# A Nanobody Against a DUF2513 Domain-Containing Protein

The starting design was a nanobody (VHH) that lay against a largely helical surface of its target, a DUF2513 domain-containing protein.

Target sequence: MKNDVELTKTILRKIRDRADTSPKELQIEGFDPELVARHVERLHDDGLIVGTRFRTYDSPADRVLVRDLTTDGHLFLNAIETGDVWARIKAALSPSEIGSISLRELGDIARELASKAIKKKMGLD

Starting nanobody: EVQLVESGGGLVQAGESLRLSCAASGSDLSYALWGWYRQPPGKQREGVAAILNVSLIEYAESVKGRFAISKANAKNTVYLQMNSLRPEDTAVYYCKVWHREVDYWGQGTQVTVSS

Residues are numbered sequentially along each chain, not by an antibody scheme. The binder's Leu33, Tyr37, Ala50 and Trp98 gathered around Ile118, Lys121 and Met122 of the target. Its CDR2 loop reached from target Leu75 to Lys119, while its Tyr31 rested on target Arg16. All structures and binding effects described here came from computation rather than experiment.

Each mutant was built on, and compared with, the template, meaning the best design up to that point.

## CDR2 and the target's C-terminal helix

With phenylalanine in place of Glu58, the binder's predicted hold on the target was looser. The glutamate had made a hydrogen bond to target Ser115 and a salt bridge to Lys119, neither of which a phenyl ring can supply. That loss was a likely cause, although the mutant could not be placed reliably on the target.

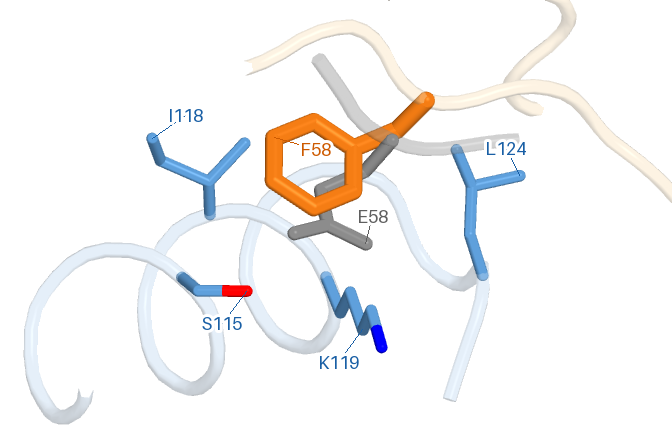
Phenylalanine (orange) in place of Glu58 (gray), with target Ser115, Ile118, Lys119 and Leu124 in blue. The close-ups each come from a single predicted structure, whose polar contacts are dashed; the text follows the consensus of the predictions, so the two can differ.

Tryptophan in place of Ser55, together with tyrosine in place of Glu58, was strongly detrimental to predicted affinity. The salt bridge was again given up, and a bulky ring replaced a serine that had only grazed target Leu75 and Arg111. No dependable structure emerged to show how either ring sat.

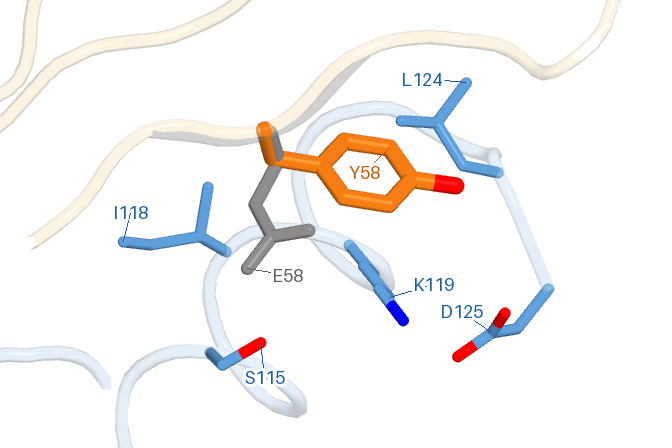
Tyrosine in place of Glu58, overlaid on the earlier design's pose near target Ser115, Lys119 and Leu124.

Methionine in place of Ala50 brought a large loss in modelled complex formation. The alanine's methyl group had lain against target Met122, perhaps with no room for anything longer, but the mutant's position was too uncertain to confirm a clash. The starting design remained the template.

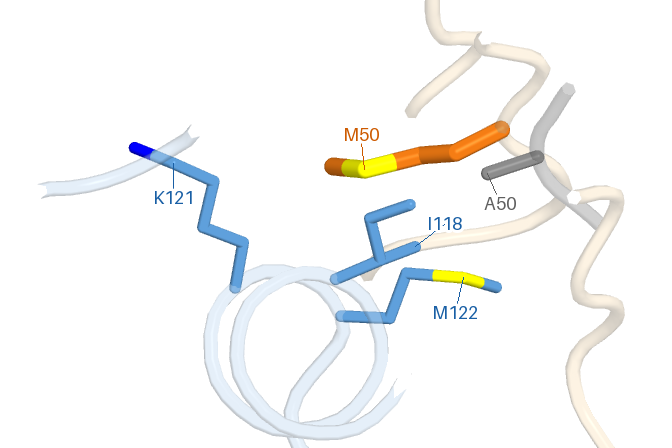
Methionine in place of Ala50, beside target Ile118, Lys121 and Met122.

## CDR1 and the neighbouring helices

Tyrosine in place of Leu33, serine in place of Arg100 and glutamate in place of Asp103 together tightened the predicted hold. The leucine had touched target Ile118 and Lys121, whereas the tyrosine spanned Asn78, Ala114 and Ile118. Two previously unengaged binder positions found partners: Ser100 hydrogen-bonded to target Arg16, and Glu103 formed a salt bridge with target Lys121.

The whole binder also shifted, bringing its Tyr31 onto target Thr71 and Leu75 and surrendering some CDR2 contacts. Broader packing and a better match to the target's positive charges may both have helped, so no single change could take the credit. All three entered the template.

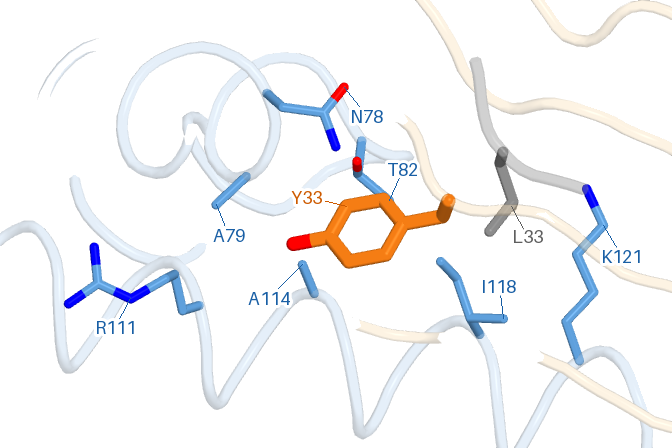
Tyrosine in place of Leu33, among target Asn78, Ala114, Ile118 and Lys121.

No appreciable effect on affinity was expected from phenylalanine in place of Tyr31 with valine in place of both Ala32 and Leu56. The phenylalanine kept the packing on target Thr71, His74 and Leu75, suggesting that the hydroxyl was dispensable. A backbone hydrogen bond to target Asn78 disappeared, while the binder's Val32 settled against that residue. Gains and losses apparently balanced, and the changes were not kept.

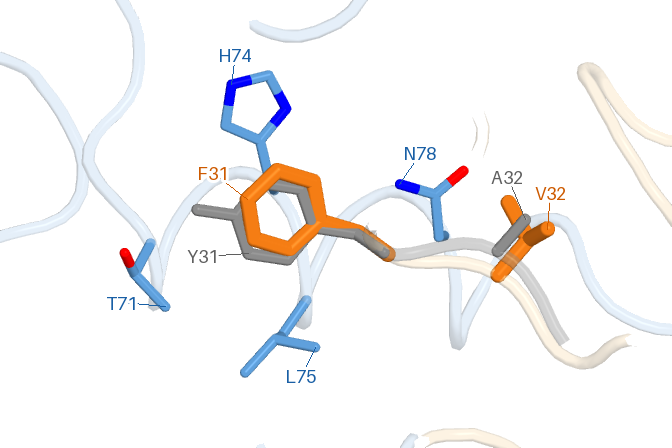
Phenylalanine in place of Tyr31 and valine in place of Ala32, with target Thr71, His74, Leu75 and Asn78.

Aspartate in place of Tyr33 caused a large loss in predicted complex formation. No reliable arrangement was found, but the ring had covered nonpolar target Ala114 and Ile118, where a short, charged side chain would probably pack poorly and be costly to bury.

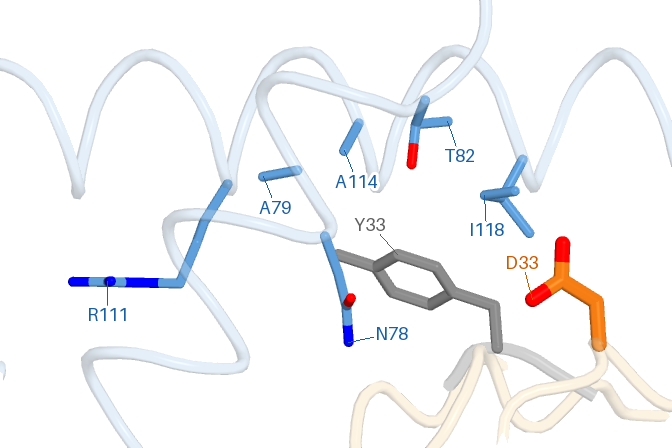
Aspartate in place of Tyr33, near target Asn78, Ala114 and Ile118.

With threonine in place of Tyr33 and aspartate in place of Gly35, the computed hold was much looser. Threonine still touched target Ile118 and hydrogen-bonded to Thr82, but no longer covered Asn78 or Ala114. The aspartate brought a charge near target Met122, which lost its contacts with binder Tyr37 and Gly47. Either change could have done the damage.

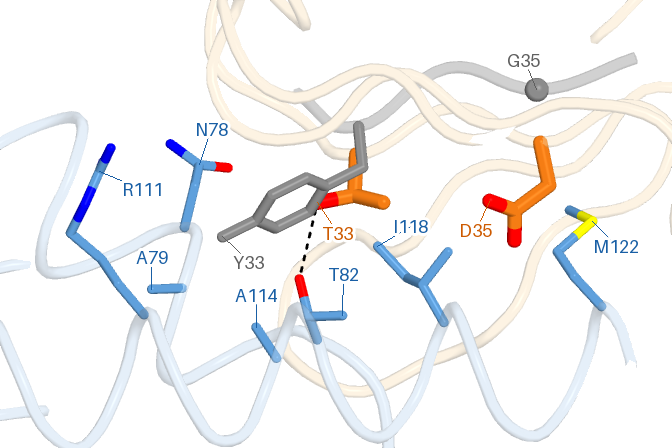
Threonine in place of Tyr33 and aspartate in place of Gly35, with target Thr82, Ala114, Ile118 and Met122.

## The edges of the site

Proline in place of Val54 was beneficial to predicted affinity. The valine had made no lasting contact, whereas the proline rested on target Leu75. Its ring offered nonpolar surface and may also have stiffened CDR2 in a suitable shape. This change was carried forward.

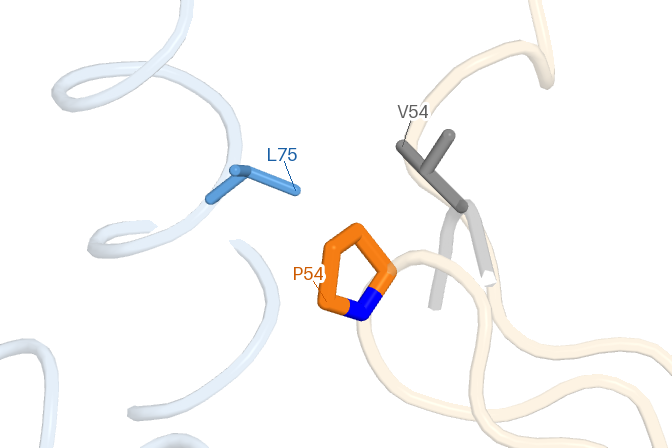
Proline in place of Val54, beside target Leu75.

Glutamine in place of Asn53, threonine in place of Leu56 and tryptophan in place of Glu101 made essentially no difference to modelled complex formation. Binder position 53 exchanged a hydrogen bond to target Arg111 for contact with Leu75, and the threonine found no steady partner. The tryptophan gave up salt bridges to target Lys9 and Arg13 but lay against Ile80, Glu81 and Trp86, with a backbone hydrogen bond to Glu81. The new contacts may have offset the old, and the template stayed as it was.

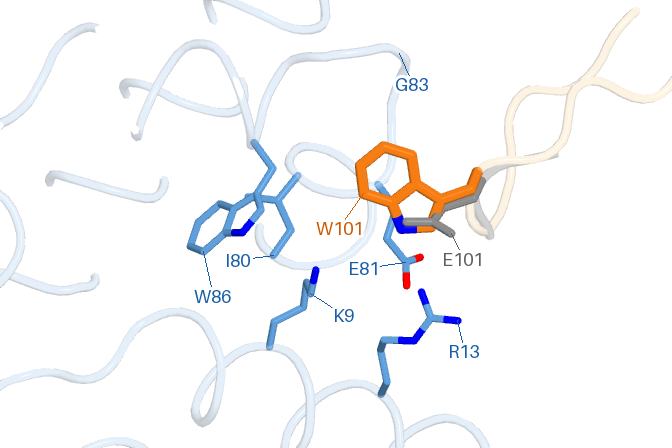
Tryptophan in place of Glu101, with target Lys9, Arg13, Ile80, Glu81 and Trp86.

## Packing across the helical face

Valine in place of Tyr31, glycine in place of Leu52 and leucine in place of Tyr59 left the predicted hold far looser. The mutant had no trustworthy placement. It lacked both the ring that had covered target Thr71, His74 and Leu75 and the leucine that had lain along Ser115, Ile118 and Lys119. Lost packing was a plausible cause, since binder Tyr59 had merely brushed target Leu124.

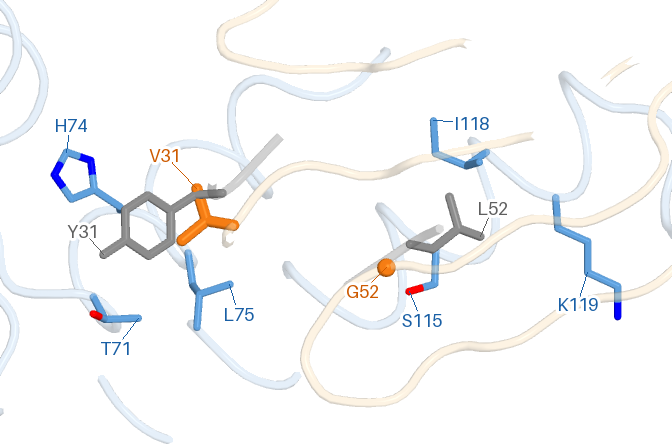
Valine in place of Tyr31 and glycine in place of Leu52, with target Thr71, His74, Leu75, Ser115, Ile118 and Lys119.

Leucine in place of Tyr33, glycine in place of Asn53 and arginine in place of Ser100 were highly detrimental to computed affinity. These changes removed the ring over target Thr82, Ala114 and Ile118, along with side chains that had hydrogen-bonded to target Arg111 and Arg16. The restored arginine may also have been repelled by the latter, although no convincing complex was obtained.

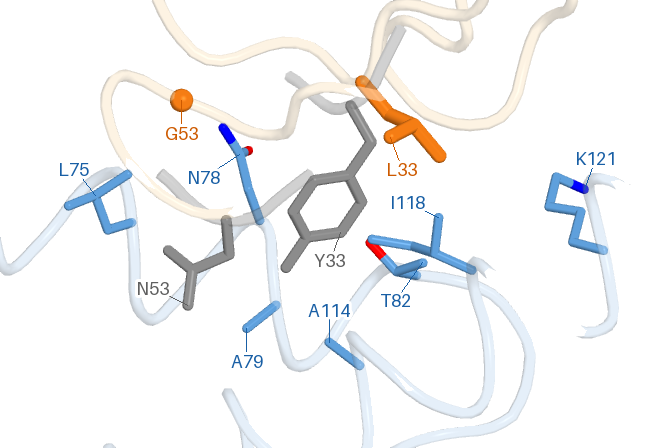
Leucine in place of Tyr33 and glycine in place of Asn53, near target Leu75, Thr82, Ala114 and Ile118.

Tryptophan in place of Leu52, methionine in place of Ser100 and lysine in place of Glu101 produced a large loss in predicted complex formation. The binding geometry was unresolved, and each change was suspect. Tryptophan could have crowded the helix at target Ile118, methionine lacked the hydroxyl that had bonded to target Arg16, and lysine put a positive charge where target Lys9 and Arg13 had paired with a negative one.

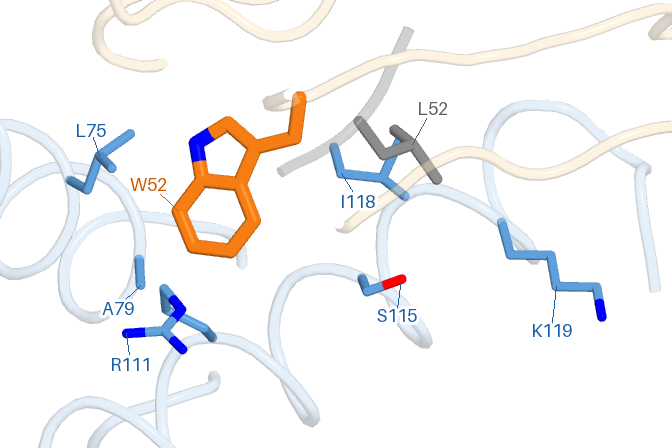
Tryptophan in place of Leu52, near target Ser115, Ile118 and Lys119.

## CDR3 and its neighbours

With tyrosine in place of Ala32 and leucine in place of Trp98, the modelled hold was much looser. The tyrosine gained packing on target Asn78, but the leucine reached only Ile118, where tryptophan had bridged Ile118 and Met122. Binder Leu52 also left target Ser115 and Ile118 for Leu75, suggesting a wider disturbance of the fit.

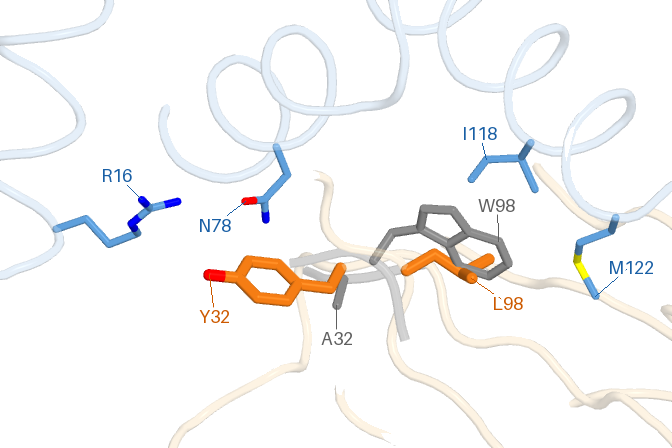
Leucine in place of Trp98 and tyrosine in place of Ala32, with target Arg16, Asn78, Ile118 and Met122.

Lysine in place of His99 with glycine in place of Glu103 was severely detrimental to expected affinity. The histidine's slight contact with target Arg16 and Asn78 vanished, as did the glutamate's salt bridge to Lys121. Both changes made CDR3 more positive, which probably suited its basic surroundings poorly.

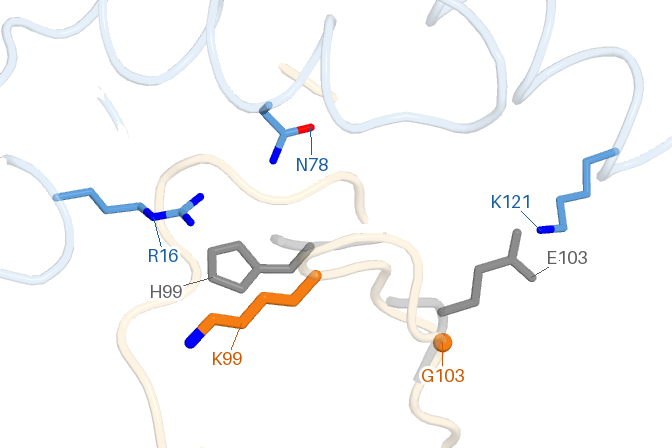
Lysine in place of His99 and glycine in place of Glu103, with target Arg16, Asn78 and Lys121.

Methionine in place of Tyr31, tyrosine in place of Pro54 and glutamate in place of Lys96 gave a large loss in computed complex formation. This happened even though the glutamate turned a like-charge encounter with target Lys121 into a salt bridge. The new tyrosine still touched target Leu75, but the methionine missed Thr71, and binder Asn53 and Trp98 lost packing on target Arg111 and Met122, respectively. Those losses may have outweighed the new ion pair.

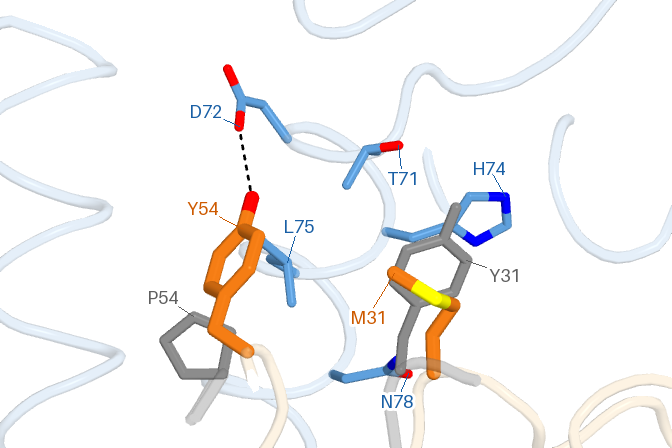
Methionine in place of Tyr31 and tyrosine in place of Pro54, near target Thr71, His74, Leu75 and Asn78.

## CDR2 beside target Arg111

Aspartate in place of Asn53 with leucine in place of Tyr59 made the predicted hold tighter. Similar in shape to asparagine, the aspartate stayed against target Arg111 and turned a hydrogen bond into a salt bridge. The leucine, like its predecessor, only skimmed target Leu124. The contacts pointed to the added charge, but neither change was tested alone, and both entered the template.

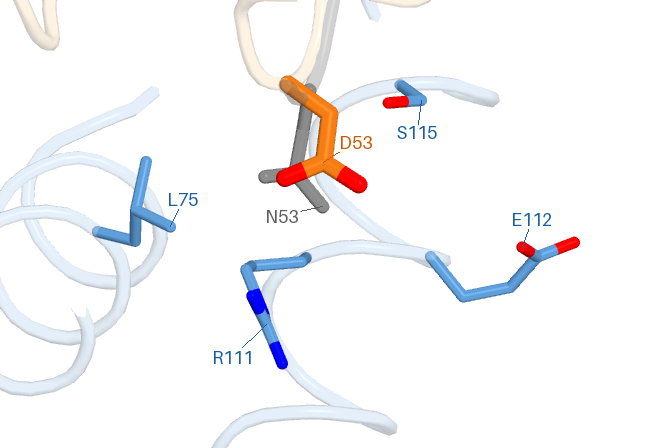
Aspartate in place of Asn53, with target Leu75, Arg111, Glu112 and Ser115.

Leucine in place of Tyr31 with glutamine in place of Asp53 was strongly detrimental to predicted affinity. The leucine kept the tyrosine's partners, whereas the glutamine abandoned target Arg111 for Leu75. Binder Ser100 also lost its backbone hydrogen bond to target Glu81. The broken salt bridge was the most visible explanation, although losing the aromatic ring may have contributed.

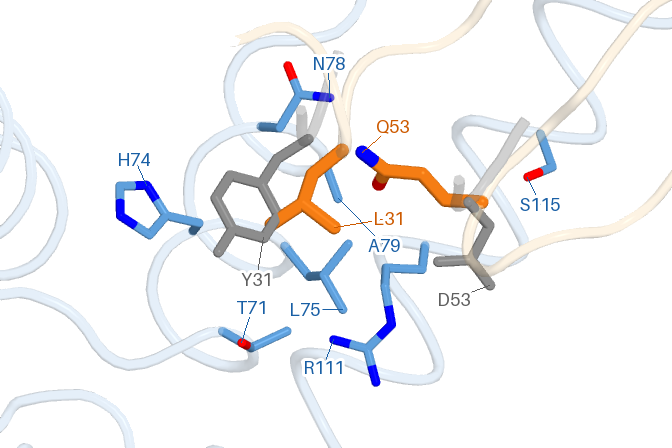
Leucine in place of Tyr31 and glutamine in place of Asp53, with target Thr71, His74, Leu75 and Arg111.

## The interface as a whole

The best design was the template carrying Tyr33, Asp53, Pro54, Leu59, Ser100 and Glu103. It was predicted to bind far better than the starting nanobody, with moderate confidence in the modelled interface.

Final nanobody: EVQLVESGGGLVQAGESLRLSCAASGSDLSYAYWGWYRQPPGKQREGVAAILDPSLIELAESVKGRFAISKANAKNTVYLQMNSLRPEDTAVYYCKVWHSEVEYWGQGTQVTVSS

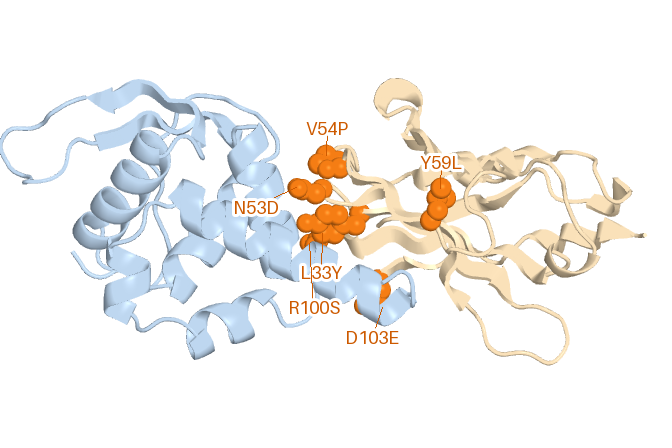
The final complex, with the target pale blue, the binder pale orange and side chains that differ from the start as orange spheres.

The predictions favored a binder with a nonpolar centre. Tyr33, Leu52 and Trp98 surrounded target Ile118, while binder Tyr37 and a small residue at position 50 accommodated target Met122. An aromatic ring at binder position 31 and proline at 54 suited the patch around target Leu75.

Around that centre, they favored acidic or polar partners for the target's basic residues: binder Asp53 for Arg111, Glu58 for Lys119, Glu103 for Lys121 and Ser100 for Arg16. Binder Glu101 paired with target Lys9 and Arg13, although tryptophan was tolerated there in one combination.

The clearest things to avoid, each tested alone, were methionine at binder position 50, aspartate at 33 and phenylalanine at 58. Less directly, the combined mutants argued against shrinking the central packing residues or making CDR3 more positive.